# Mutating a minibinder against a putative pre-16S rRNA nuclease

A phenylalanine on one of the target's helices offers an aromatic surface around which nonpolar binder side chains gather. The target is a putative pre-16S rRNA nuclease from an unclassified member of candidate division Zixibacteria, and the binder is a helical miniprotein of 69 residues. All structures and binding effects here are computed estimates, untested by experiment.

Target sequence: MAEKVYLGIDYGERRIGLAKSDPTGLIASAYKTIAVKSLNAALREIAEDIAKWQVAGVVVGYPVAEDGGNFGERCLMVDDFIQRLRKYYQGPVYKIDERFSSAEAEQTLHLFHKKIRQDKGRVDRIAAAIILQRFLDERKDK

Starting binder: QKHFSKKQIRIFKQAFIVMTALGISDDNDEALQDILAPLVAAAGDDDDDAGASQSADNYRAYKESVKNQ

That phenylalanine, target F112, meets binder V18 from helix 1 and I35, P38 and L39 from helix 2. Helix 1 also lies against the target's A28–A30 strand and the helix bearing I126, A129 and I130, while helix 3 reaches the target's loop residue I27.

Each candidate is made from, and compared with, the best design so far, called the template. Its mutations carry forward only if it becomes the new template.

## L39->I/Y62->N

Is modeled binding tighter, looser or the same with L39->I/Y62->N?

Prediction: Much looser. In the template, binder L39 rests on target F112 and binder Y62 on target I27. The candidate has no reliable bound arrangement. Reshaping one nonpolar contact and removing the ring from the other may both cost something, but their effects cannot be separated.

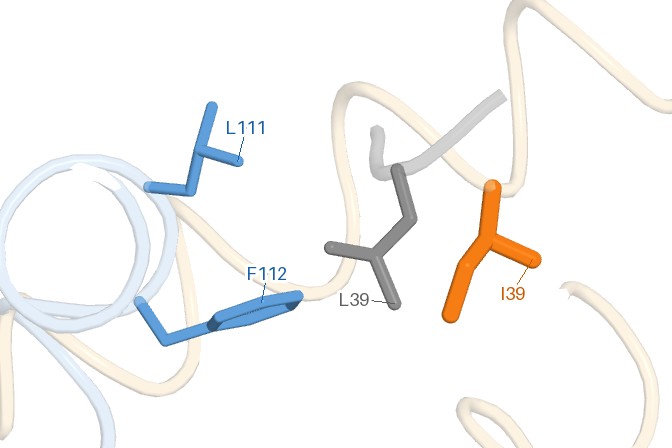
L39->I laid onto the template's pose, with the old side chain gray, the new one orange, and target L111 and F112 blue. Each close-up shows one of several predicted models, with close polar atoms joined by dashes; the description keeps to bonds found in a majority of the models.

## K13->S/I35->G

Can K13->S/I35->G be expected to help engage the target?

Prediction: No, it is highly detrimental. Binder K13 lies against target I27 and Q133 and forms a salt bridge with D137, while binder I35 touches target F112 and K115. The candidate cannot be placed with confidence, plausibly because serine and glycine are too short to replace those contacts.

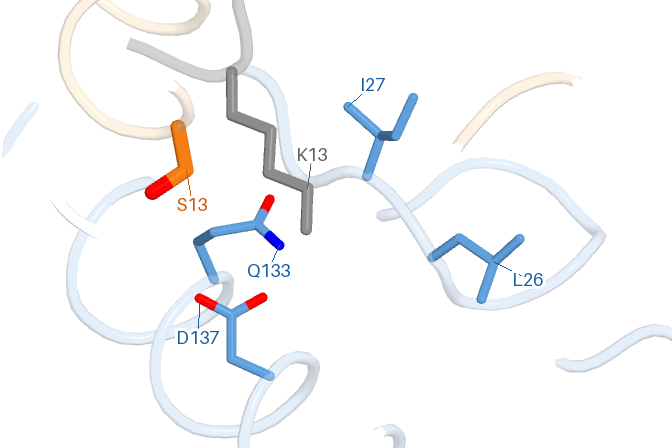
K13->S beside target I27, Q133 and D137.

## K13->R/L22->R

Does K13->R/L22->R show higher predicted affinity than the template?

Prediction: No, greatly diminished. Binder R13 keeps the salt bridge to target D137 but leaves I27 and approaches K140. Binder L22 touches target K115 and R122, whereas its replacement keeps only R122, bringing like charges together. The binder's Q14 and I35 also lose contacts. Repulsion at either new arginine is a likely cause.

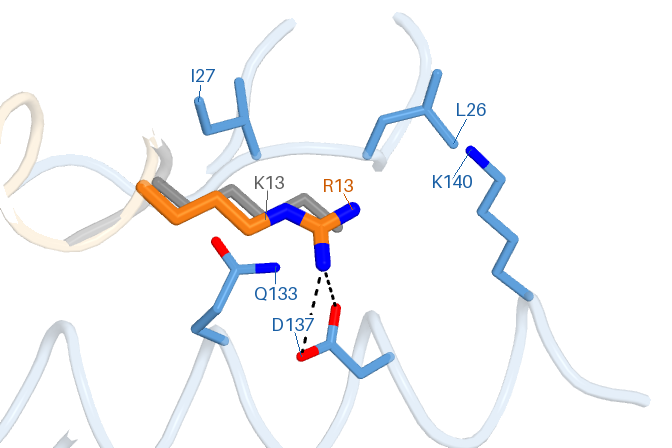
K13->R near target I27, Q133, D137 and K140.

## I17->F/A42->K

Is computed binding impaired by I17->F/A42->K?

Prediction: Yes, severely. Binder I17 nestles among target I126, A129 and I130. Phenylalanine trades I126 for A28 and Q133, while binder position 42 still touches target L111. Contacts with target E104 and K115 disappear, suggesting that the bulky ring shifts the binder, though the lysine may contribute.

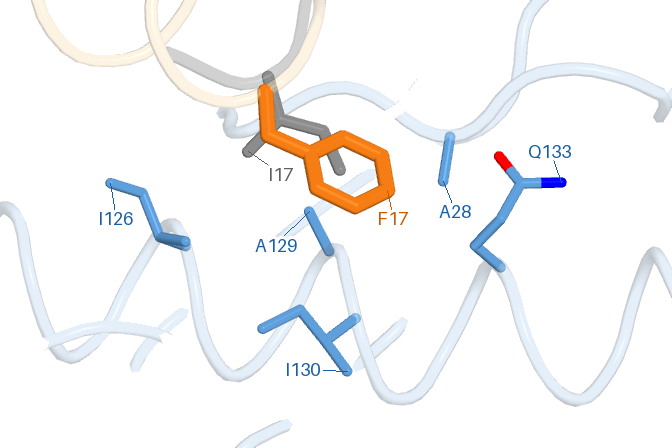
I17->F among target A28, I126, A129, I130 and Q133.

## I35->V

What is the modeled verdict on I35->V: tighter, looser or the same?

Prediction: About the same. The shorter side chain on helix 2 lets go of target K115 but stays on F112, so its contact with the lysine appears dispensable.

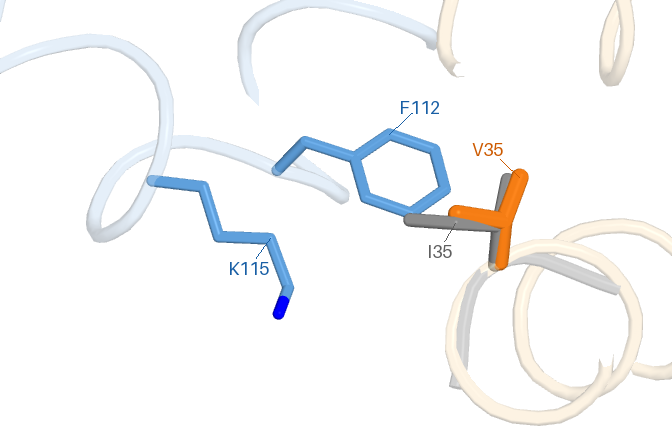
I35->V next to target F112 and K115.

## I17->V/L39->I

Can I17->V/L39->I be regarded as beneficial for predicted binding?

Prediction: No, it is detrimental. Binder V17 retains target I126 and A129 but falls short of I130, and binder I39 still meets target F112. The hydrogen bond from binder Q14 moves from target E104 to T108. Poorer packing at position 17 is a reasonable suspect, although this pair does not isolate it.

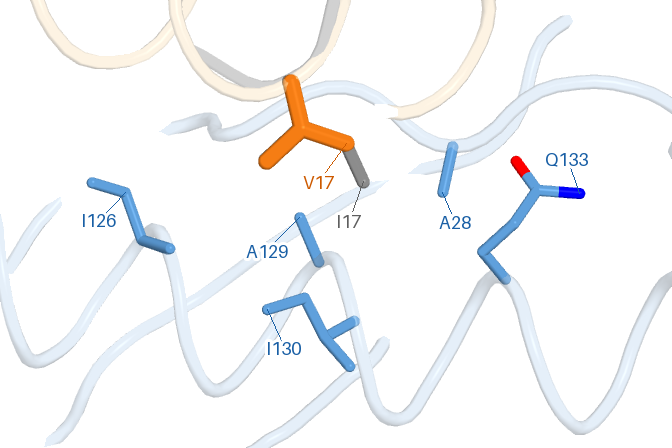
I17->V facing target I126, A129 and I130.

## A21->M/L22->Y

Does A21->M/L22->Y enhance computed affinity over the template?

Prediction: No, it falls sharply. Binder A21 sits against target I126, with its backbone hydrogen-bonded to R125, and binder L22 leans on target K115 and R122. No dependable complex emerges with the larger residues, which may crowd this end of helix 1.

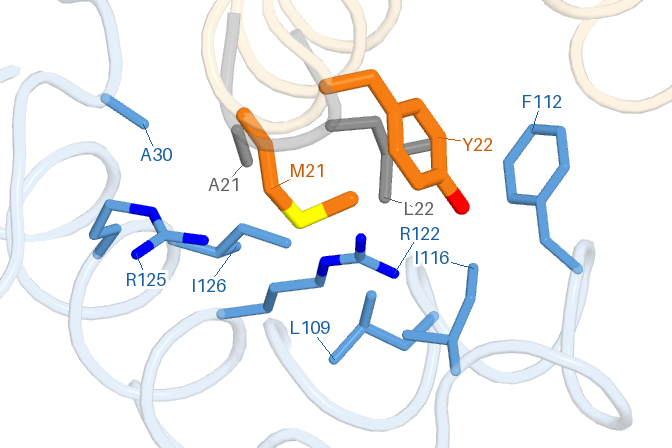
A21->M/L22->Y with target F112, R122, R125 and I126.

## A21->Y/I35->T

Does modeled binding suffer with A21->Y/I35->T?

Prediction: Yes, badly. A large ring replaces the binder's methyl group beside target I126, and a polar threonine replaces the isoleucine on target F112 and K115. The binder's placement becomes uncertain, so crowding and weakened nonpolar contact are only possible explanations.

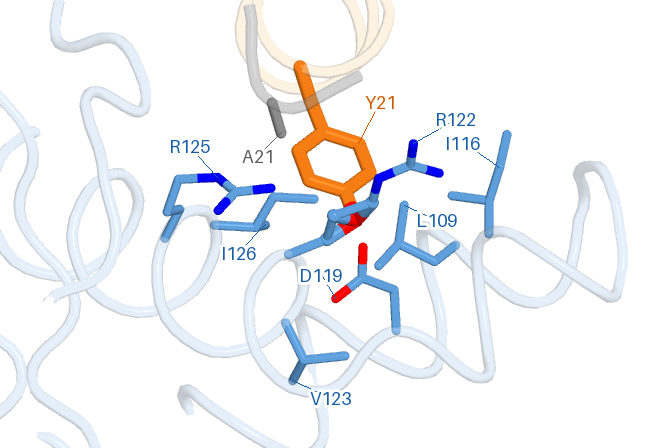
A21->Y near target R122, R125 and I126.

## Q14->R/S53->K

Should Q14->R/S53->K give tighter, looser or unchanged binding in the model?

Prediction: Tighter, and this candidate becomes the template. Binder Q14 hydrogen-bonds to target E104, whereas R14 bonds to target T108 and lies along T108 and I130. Arginine's long stem and polar tip seem suited to this mixed surface. Binder position 53, on helix 3, has no lasting target contact before or after, making R14 the likelier contributor, though neither mutation is tested alone.

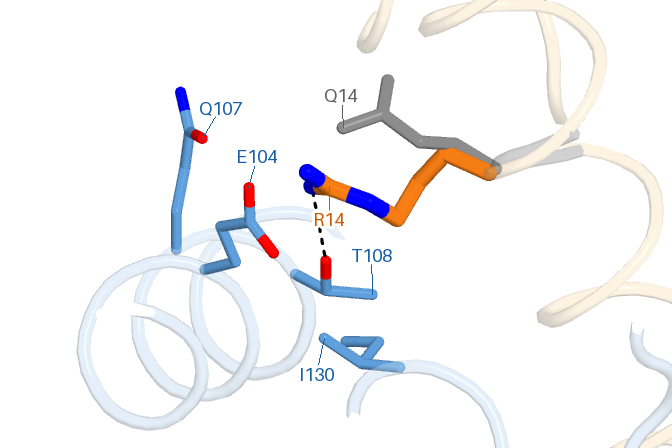
Q14->R beside target E104, Q107, T108 and I130.

## F16->L

Is F16->L expected to benefit engagement of the target?

Prediction: No, it is inconsequential. On helix 1, binder F16 covers target I27, A28 and S29. Leucine reaches only S29, while binder Y62 regains contact with target I27. The ring's broad coverage apparently adds little, or is readily compensated.

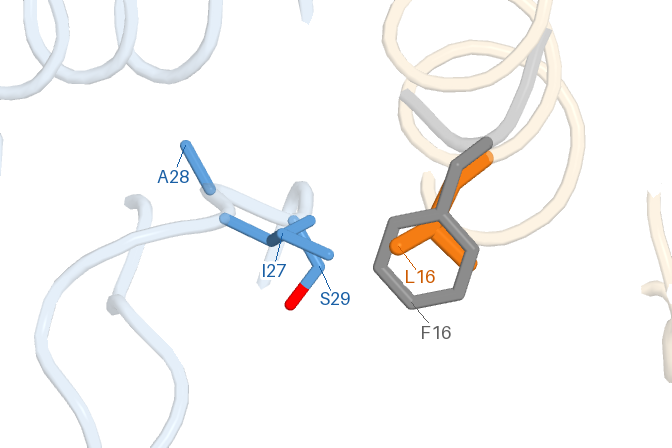
F16->L alongside target I27, A28 and S29.

## T20->I

Does T20->I raise predicted affinity above the template's?

Prediction: No, it is greatly diminished. Both side chains touch target S29 and A30, but only threonine hydrogen-bonds to the A30 backbone. Binder R14, F16 and I17 also lose some packing. Since both residues are beta-branched, the missing hydroxyl is the likely cause: it seems to fasten helix 1 to the target's strand.

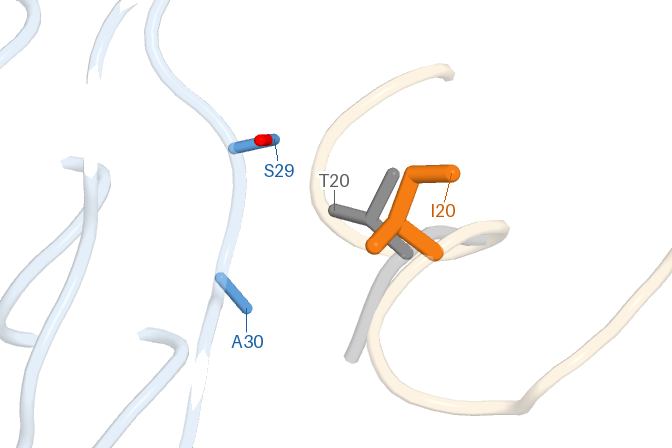
T20->I against target S29 and A30.

## I17->V

Is modeled binding impaired by I17->V alone?

Prediction: Yes, impaired. Valine again keeps target I126 and A129 but loses I130, and binder A42 and V66 slip off target L111 and I27, respectively. Removing a single methyl group is enough, which supports the idea that isoleucine fills this hollow more completely.

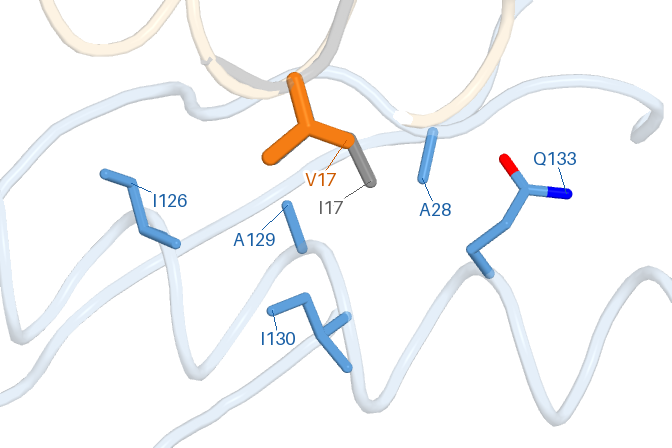
I17->V amid target A28, I126, A129, I130 and Q133.

## F16->N

What is the computed verdict on F16->N: tighter, looser or the same?

Prediction: Tighter, so N16 joins R14 and K53 in the template. In place of the ring's packing on target I27, A28 and S29, asparagine hydrogen-bonds to S29 and the backbone of A28. Binder K13 and Q69 also pick up target I27 and T24, respectively. Because leucine brings no gain here, the benefit probably comes from pairing with the strand's polar groups more than from smaller size.

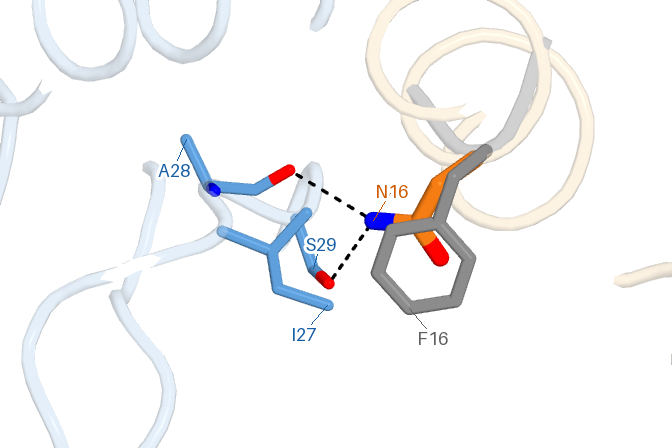
F16->N beside target I27, A28 and S29.

## R14->H

Can R14->H be counted as a gain in predicted binding?

Prediction: No, it makes little difference. In the current template, binder R14 forms a salt bridge with target E104 and both touches and hydrogen-bonds to T108. Histidine keeps only the hydrogen bond, which suggests that the salt bridge is optional.

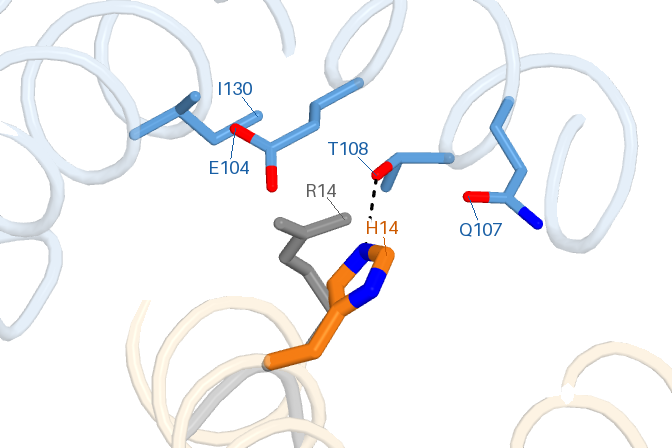
R14->H near target E104, Q107, T108 and I130.

## D34->E/P38->D

Does D34->E/P38->D show greater modeled affinity than the template?

Prediction: No, comparable. Binder D34 only grazes target F112, while the longer E34 forms a salt bridge with target K115. Binder D38 keeps proline's contact with target F112 and adds L111, but binder I35 loses target K115. The added contacts bring no clear benefit, perhaps because exposed charges are already well satisfied by water.

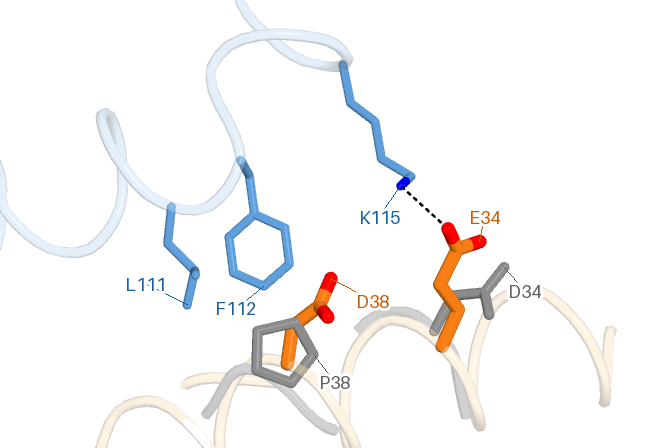
D34->E/P38->D by target L111, F112 and K115.

## A21->K/L39->M

Is A21->K/L39->M expected to weaken binding?

Prediction: Yes, drastically. The template has binder A21 against target I126 and binder L39 against target F112, but the candidate yields no trustworthy binding geometry. Lysine would bring bulk and positive charge near target R122 and R125. Methionine, tyrosine and lysine at binder position 21 all accompany large losses, hinting at a tight space, though each comes with a second mutation.

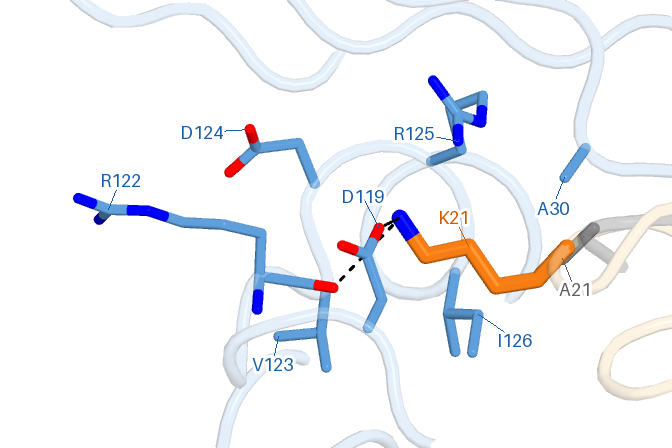
A21->K among target A30, R122, R125 and I126.

## I35->V/K63->M

Does I35->V/K63->M leave computed binding tighter, looser or the same?

Prediction: Much the same. Binder V35 again holds target F112 and releases K115. On helix 3, M63 reaches target I27 where lysine has no persistent contact, while binder Q69 leaves target T24. These exchanges may be minor, or may cancel.

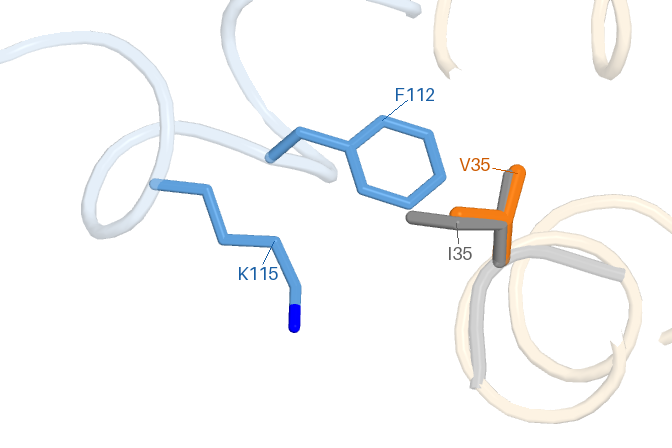
I35->V with target F112 and K115.

## Q33->K

Does Q33->K help the binder engage the target in the model?

Prediction: No, it is essentially neutral. Neither side chain at this helix 2 position stays in touch with the target, which probably explains the result. Elsewhere, contact with target I27 passes from binder K13 to N16.

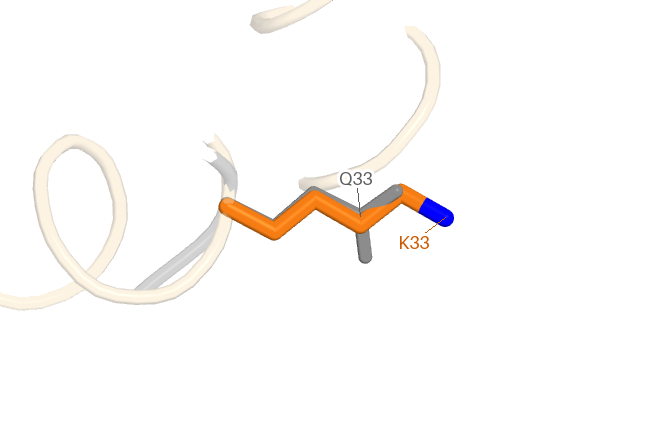
Q33->K, with no target residue close enough to be drawn.

## Q14->R/F16->N/S53->K

The best design overall carries Q14->R/F16->N/S53->K. It is predicted to bind far better than the starting design, and its interface is modeled with confidence.

Final binder: QKHFSKKQIRIFKRANIVMTALGISDDNDEALQDILAPLVAAAGDDDDDAGAKQSADNYRAYKESVKNQ

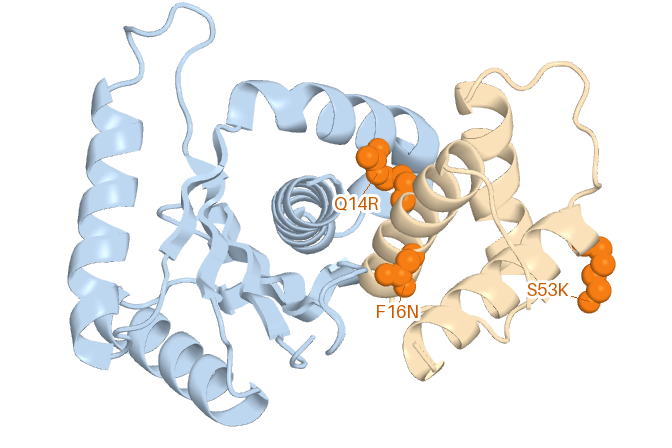
The final complex, with the target pale blue, the binder pale orange and the side chains that differ from the start as orange spheres.

## What this target wants from a binder

The predictions favor a helix 1 that offers hydrogen bonds to the target's strand and closely fitted nonpolar groups to its helices. On the strand side, binder N16 and T20 pair with the backbone of target A28 and A30. On the helical side, binder I17 fits among target I126, A129 and I130, and binder position 14 does well with arginine or histidine bonding to target T108. The binder's small A21, nonpolar L22 and salt-bridging K13 look worth keeping, though that evidence comes from paired mutations.

Around target F112, the favored design keeps binder V18, I35 and L39 nonpolar, with valine tolerated at 35, and it retains Y62 against target I27. Binder positions 33, 34, 38 and 63 accept the replacements tried without a clear gain.

The predictions argue against losing the hydroxyl at binder position 20 or shortening I17. More tentatively, they disfavor extra bulk at 17 or 21 and added positive charge near target R122 and R125.